Scientist: The surface this minibinder covers is one face of a helix, rich in lysines and hydrophobic side chains, together with nearby strands and loops. It belongs to the UPF0102 protein SAMN02744040_00713 from Bacillota.

The target sequence is MNNREKGILGEKIASDYLIKNNFKILQKNYKTKYGEIDLIVSKDGKIIFVEVKSRNSLNYGYPSESVNYRKQSKIIYTAKHYILSNNIKNNDFRFDVIEVYLKNKNINHIENAFWGY

The 73-residue starting binder is SKEEMERIIKEFFAARGLDYEKEYRALLTREEDDPGMPYYGGEDDDGMTDEDWAQFELNHRILDRLLDYFQQQ

How is each candidate judged?

Colleague: Against the reference, meaning the best design so far. Every structure and every effect on binding is computed, not measured.

Scientist: Binder loop residue M37 rests against target K33. Would M37E hurt how the binder sticks?

Colleague: No, the prediction shows no real effect. The glutamate forms a salt bridge with that lysine, perhaps worth about as much as the methionine packing it replaces. The starting design remains the reference.

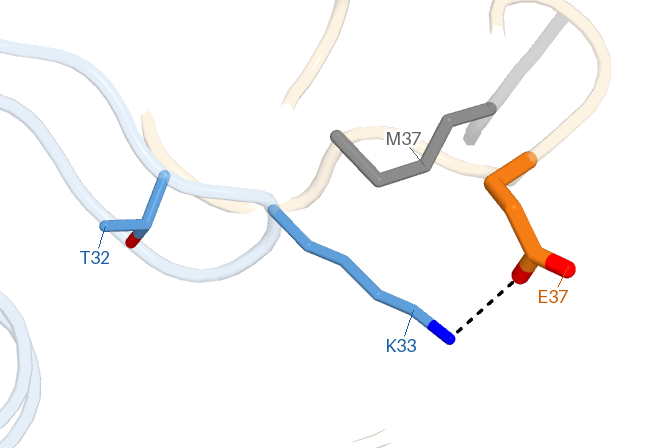
M37E near target T32 and K33, with the old side chain gray, the new one orange and target residues blue. Throughout, dashed lines are the polar contacts of just the one model drawn; only those that persist from model to model count as bonds in the text.

Scientist: Y39, in the same binder loop, grazes target K31, T32, K33, G35 and E36. Verdict on Y39F?

Colleague: Neutral, as modelled, so tyrosine stays. The phenylalanine settles against target T32 and G35, and the missing hydroxyl seems to matter little.

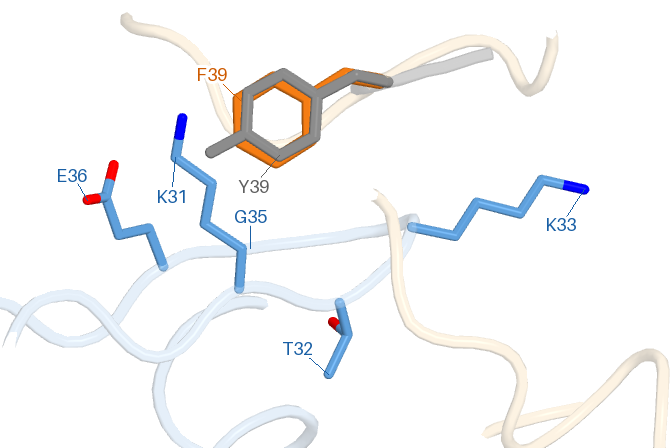
Y39F with target K31, T32, K33, G35 and E36.

Scientist: Binder loop residue E31 lies against target K31. What is the net effect of E31P?

Colleague: A predicted gain in binding, making this the new reference. Proline touches target K31 and T32. Binder R30 adds a hydrogen bond to the target's K31 backbone and contact with its H81, while binder W53 reaches target K74. Proline restricts the backbone, so it may hold the loop in a shape that suits the target strand.

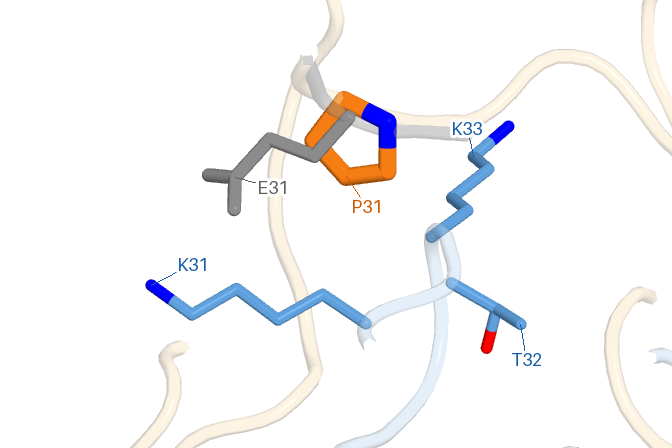
E31P beside target K31, T32 and K33.

Scientist: L63, in the binder's third helix, nestles among target Y77, K80 and H81. Would L63I tighten or loosen the grip?

Colleague: Neither, by the prediction. Isoleucine meets the same residues, probably because it offers the same hydrophobic bulk. The mutation isn't kept.

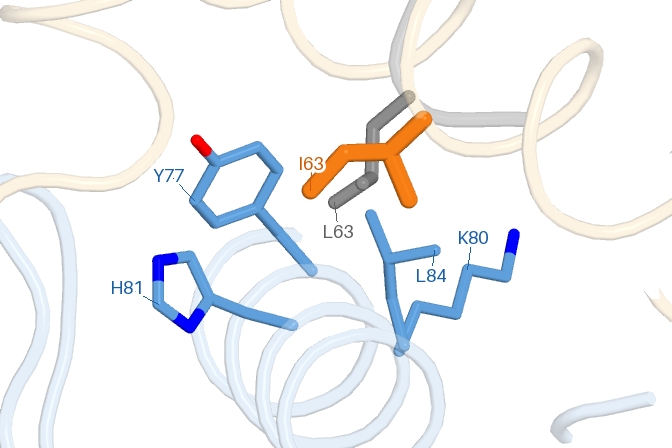
L63I with target Y77, K80, H81 and L84.

Scientist: N59, on that binder helix, hydrogen-bonds to target Y34. Does N59H give the target a stronger partner than the reference?

Colleague: No, an equivalent one is expected, so asparagine stays. Histidine keeps the hydrogen bond and leans on the tyrosine too. Either polar side chain appears able to do this job.

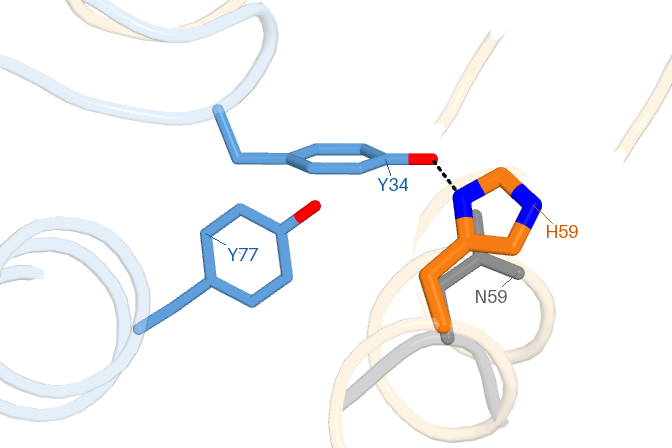
N59H near target Y34 and Y77.

Scientist: F70, near the end of the binder's third helix, contacts target L84, N87 and K89, and its backbone hydrogen-bonds to that lysine. Would F70W hurt binding?

Colleague: No, the computed effect is negligible, and the reference stands. Tryptophan covers the same residues and hydrogen-bonds to the backbone of target I88, while the bond to the lysine goes. Phenylalanine may already cover this patch adequately.

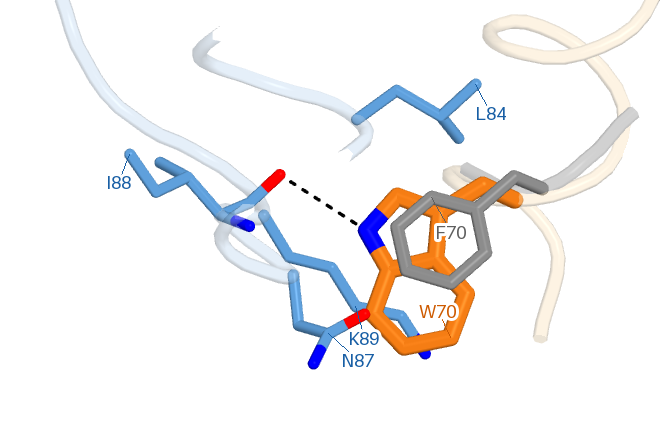
F70W with target L84, N87, I88 and K89.

Scientist: Binder loop residue P38 only brushes target K33. Verdict on P38Y?

Colleague: Predicted to be neutral, and not carried forward. Tyrosine hardly reaches the lysine either, so its large ring probably finds nothing useful to cover.

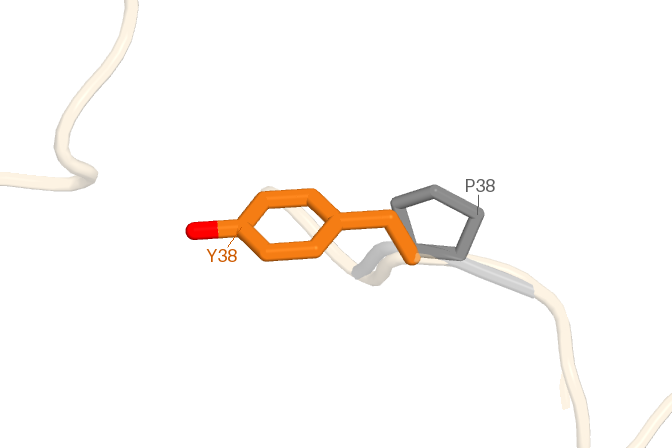
P38Y, with no target residue close enough to be drawn.

Scientist: Binder loop residue Y40 lies against target K33 and Y34. Its backbone hydrogen-bonds to the target's K33 backbone and to target K74. What is the net effect of Y40A?

Colleague: A net loss in predicted binding, so tyrosine stays. Alanine preserves the backbone bonds and contact with target Y34, but loses the packing against target K33. In this design, the ring probably helps by covering the lysine's hydrocarbon stem.

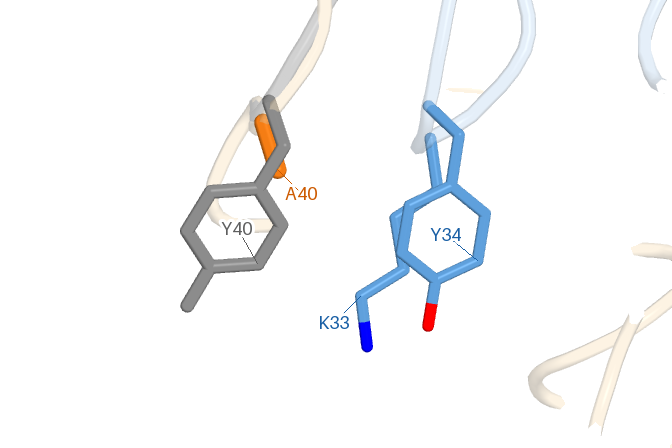
Y40A beside target K33 and Y34.

Scientist: F56, in the binder's third helix, sits among target Y34, S73, K74 and Y77. Would F56I tighten or loosen the grip?

Colleague: Loosen it, the model says, and the candidate is dropped. Isoleucine reaches only target Y34, and binder N59 loses its hydrogen bond to that residue. The shorter side chain apparently cannot span the gap between the target's loop and helix as the ring does.

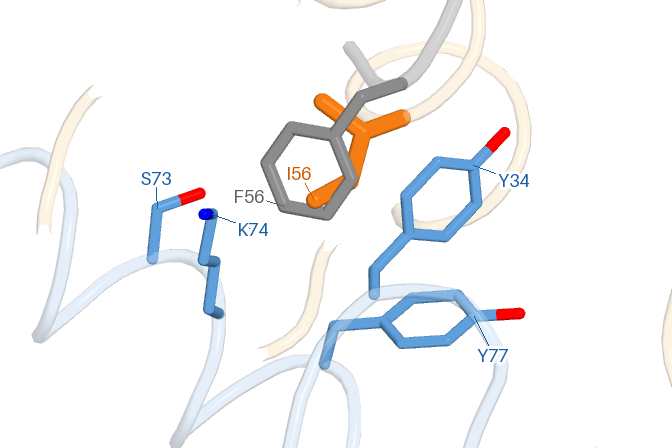
F56I with target Y34, S73, K74 and Y77.

Scientist: Further along that binder helix, L67 touches target K80, I83, L84 and Y117. Does L67W make a stronger partner?

Colleague: No, a weaker one is predicted, so leucine stays. Tryptophan trades target L84 for F93, and binder F70 and Q71 lose hydrogen bonds to target K89 and I88, respectively. Its bulk may nudge the end of the helix out of place.

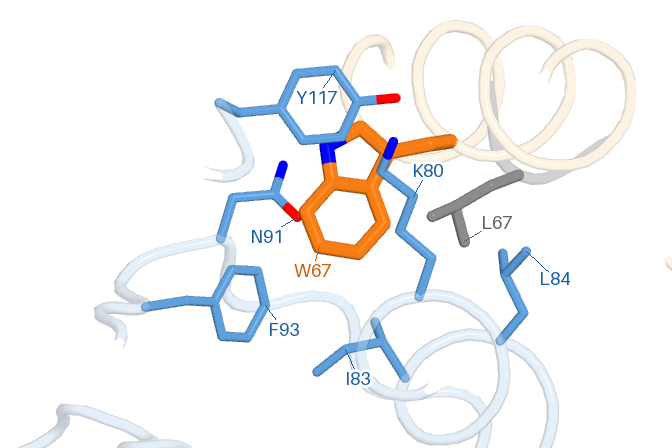
L67W with target K80, I83, L84, N91, F93 and Y117.

Scientist: Back to binder Y40, whose ring lies against target K33 and Y34. Would Y40F hurt how the binder sticks?

Colleague: No, no real effect is expected. Phenylalanine reproduces both the packing and the backbone bonds, which suggests the hydroxyl is dispensable. The reference is unchanged.

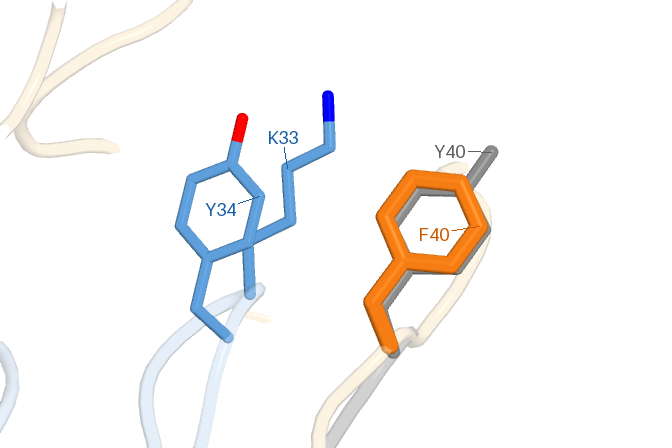
Y40F beside target K33 and Y34.

Scientist: Q71, at the end of the binder's third helix, touches target K89 and hydrogen-bonds to the backbone of target I88 and N90. Verdict on Q71E?

Colleague: Neutral in the prediction, and not kept. Glutamate lacks the amide's hydrogen-bond donor and only skims target K89 and N90, while binder E43 gains contact with target K71. The lost bonds may be worth little at a helix end, where water can compete for them.

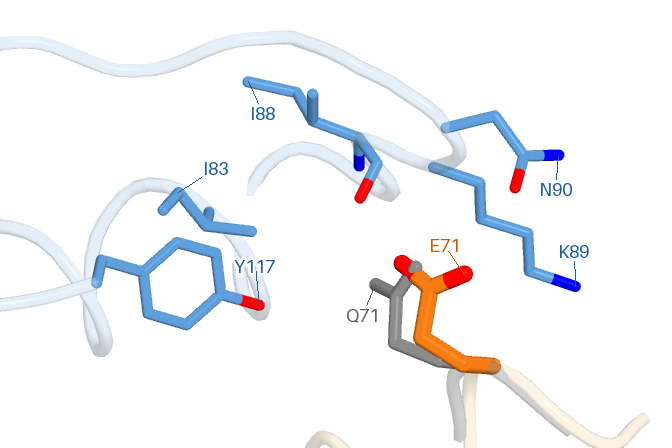
Q71E with target I83, I88, K89, N90 and Y117.

Scientist: L27, in the binder's second helix, rests on target Y77 and hydrogen-bonds to it through the backbone. Would L27I tighten or loosen the grip?

Colleague: Tighten it, as computed, so it joins E31P in the reference. The backbone bond shifts to target H81, and binder N59 gains packing against target Y34. Yet binder L28 loses its bond to target H81, and binder D64 its packing against target K80. The contacts don't clearly explain the gain.

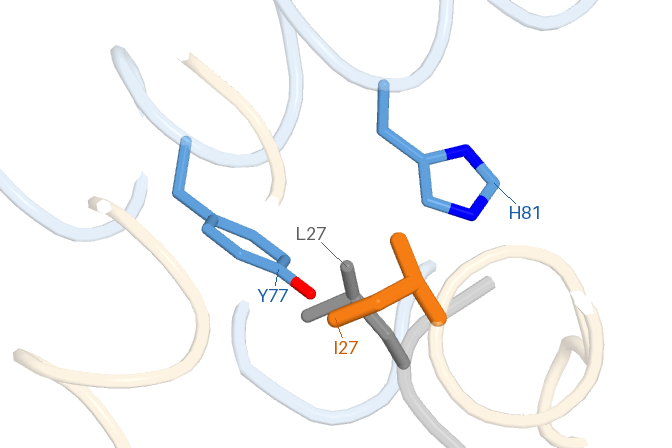
L27I near target Y77 and H81.

Scientist: L58, in the binder's third helix, has no lasting contact with the target. What is the net effect of L58R?

Colleague: A net gain in modelled binding, and this candidate becomes the reference. Arginine doesn't engage the target either. Among several shifts elsewhere, binder M5 meets target S85, and the backbones of binder I27 and L28 bond to target Y77 and H81 again. The benefit is presumably indirect, perhaps through how the helices settle.

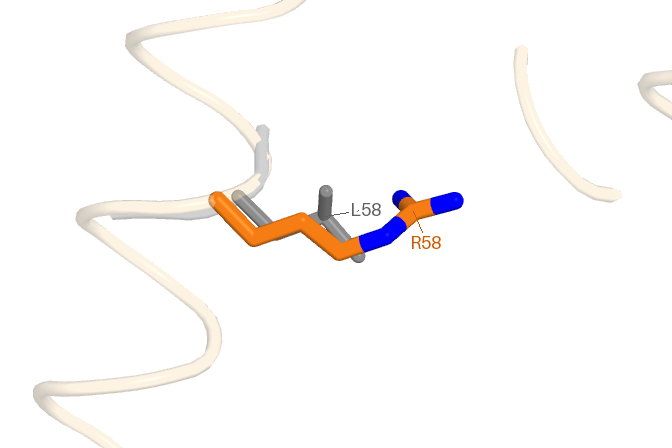
L58R, with no target residue near enough to be drawn.

Scientist: Binder loop residue E43 makes glancing contact with target K71. Does E43Q give the target a stronger partner?

Colleague: No, a comparable one is predicted, so glutamate stays. Glutamine has no persistent target contact, while binder D46 forms a salt bridge with target K74. The charge at position 43 seems to contribute little.

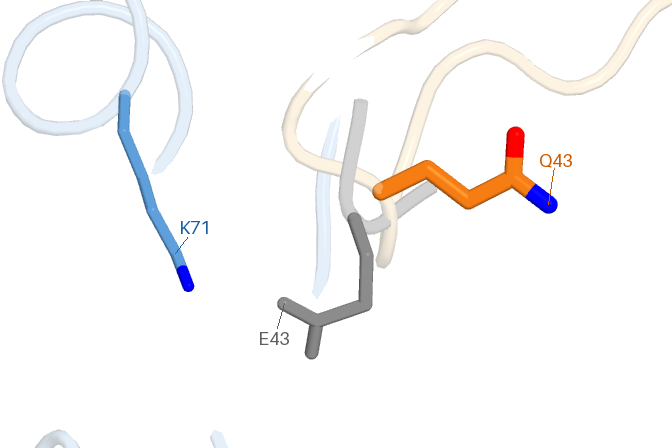
E43Q near target K71.

Scientist: In the present reference, binder Y40 still lies against target K33 and Y34, with its backbone bonds intact. Would Y40A hurt here?

Colleague: No, this time no real effect is predicted, though the mutation isn't kept. Alanine loses the backbone bonds and merely grazes target K33. Binder D46 pairs with target K74, which might compensate, but the contacts don't settle it. The ring's value appears to depend on the rest of the binder.

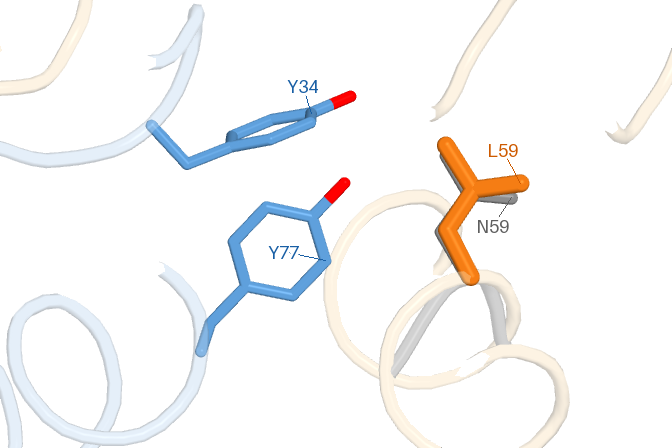
Y40A near target T32, with the old binder laid onto the new pose.

Scientist: N59, in the binder's third helix, still hydrogen-bonds to target Y34. Verdict on N59L?

Colleague: Detrimental, according to the prediction, so asparagine stays. Leucine touches the tyrosine but cannot hydrogen-bond to it, and binder M5 and L28 lose contact with target S85 and L84, respectively. Since histidine keeps the bond and is tolerated, the polar interaction probably matters.

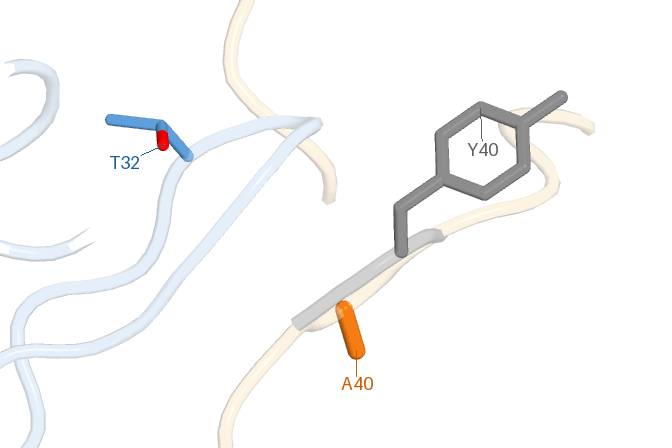
N59L near target Y34 and Y77.

Scientist: I27, in the binder's second helix, bonds through its backbone to target Y77. What is the net effect of I27V?

Colleague: No net effect on computed binding, so isoleucine stays. Valine keeps that bond. Both residues branch close to the backbone, unlike leucine, so shape may count for more than size here.

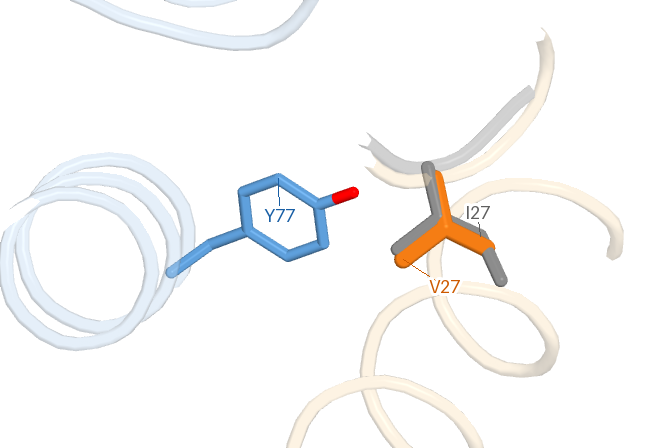
I27V beside target Y77.

Scientist: Which candidate ranks highest overall?

Colleague: The one carrying L27I, E31P and L58R, which is predicted to bind far better than the start, with a confidently modelled interface.

Its sequence is SKEEMERIIKEFFAARGLDYEKEYRAILTRPEDDPGMPYYGGEDDDGMTDEDWAQFERNHRILDRLLDYFQQQ

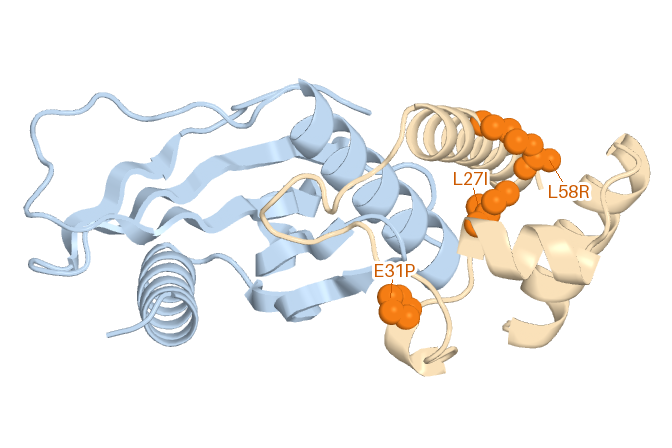
The whole final complex, with the target pale blue, the binder pale orange and side chains that differ from the start as orange spheres.

Scientist: So what does this target want from a binder?

Colleague: The predictions favor a helix that lays well-fitted side chains along the target's own. On the binder, that means an aromatic ring at 56 to bridge target Y34 and the helix around Y77, and a hydrogen-bonding residue at 59 for that same Y34. Leucine or isoleucine suits 63, leucine suits 67, and phenylalanine or tryptophan at 70 covers target L84 and the adjoining loop. Binder H60 and D64 supply polar contacts to target K80, though no mutation tests them.

Elsewhere on the binder, the predictions favor proline at 31 beside the target strand, isoleucine or valine at 27, and arginine over leucine at 58, away from the interface. An aromatic ring at 40 is the safer choice, since alanine is tolerated in only one of the two settings. Changing charge at 37, 43 or 71 brings no predicted benefit. The things to avoid are trading the ring at 56 for a shorter side chain, removing the hydrogen bond at 59, and crowding 67 with tryptophan.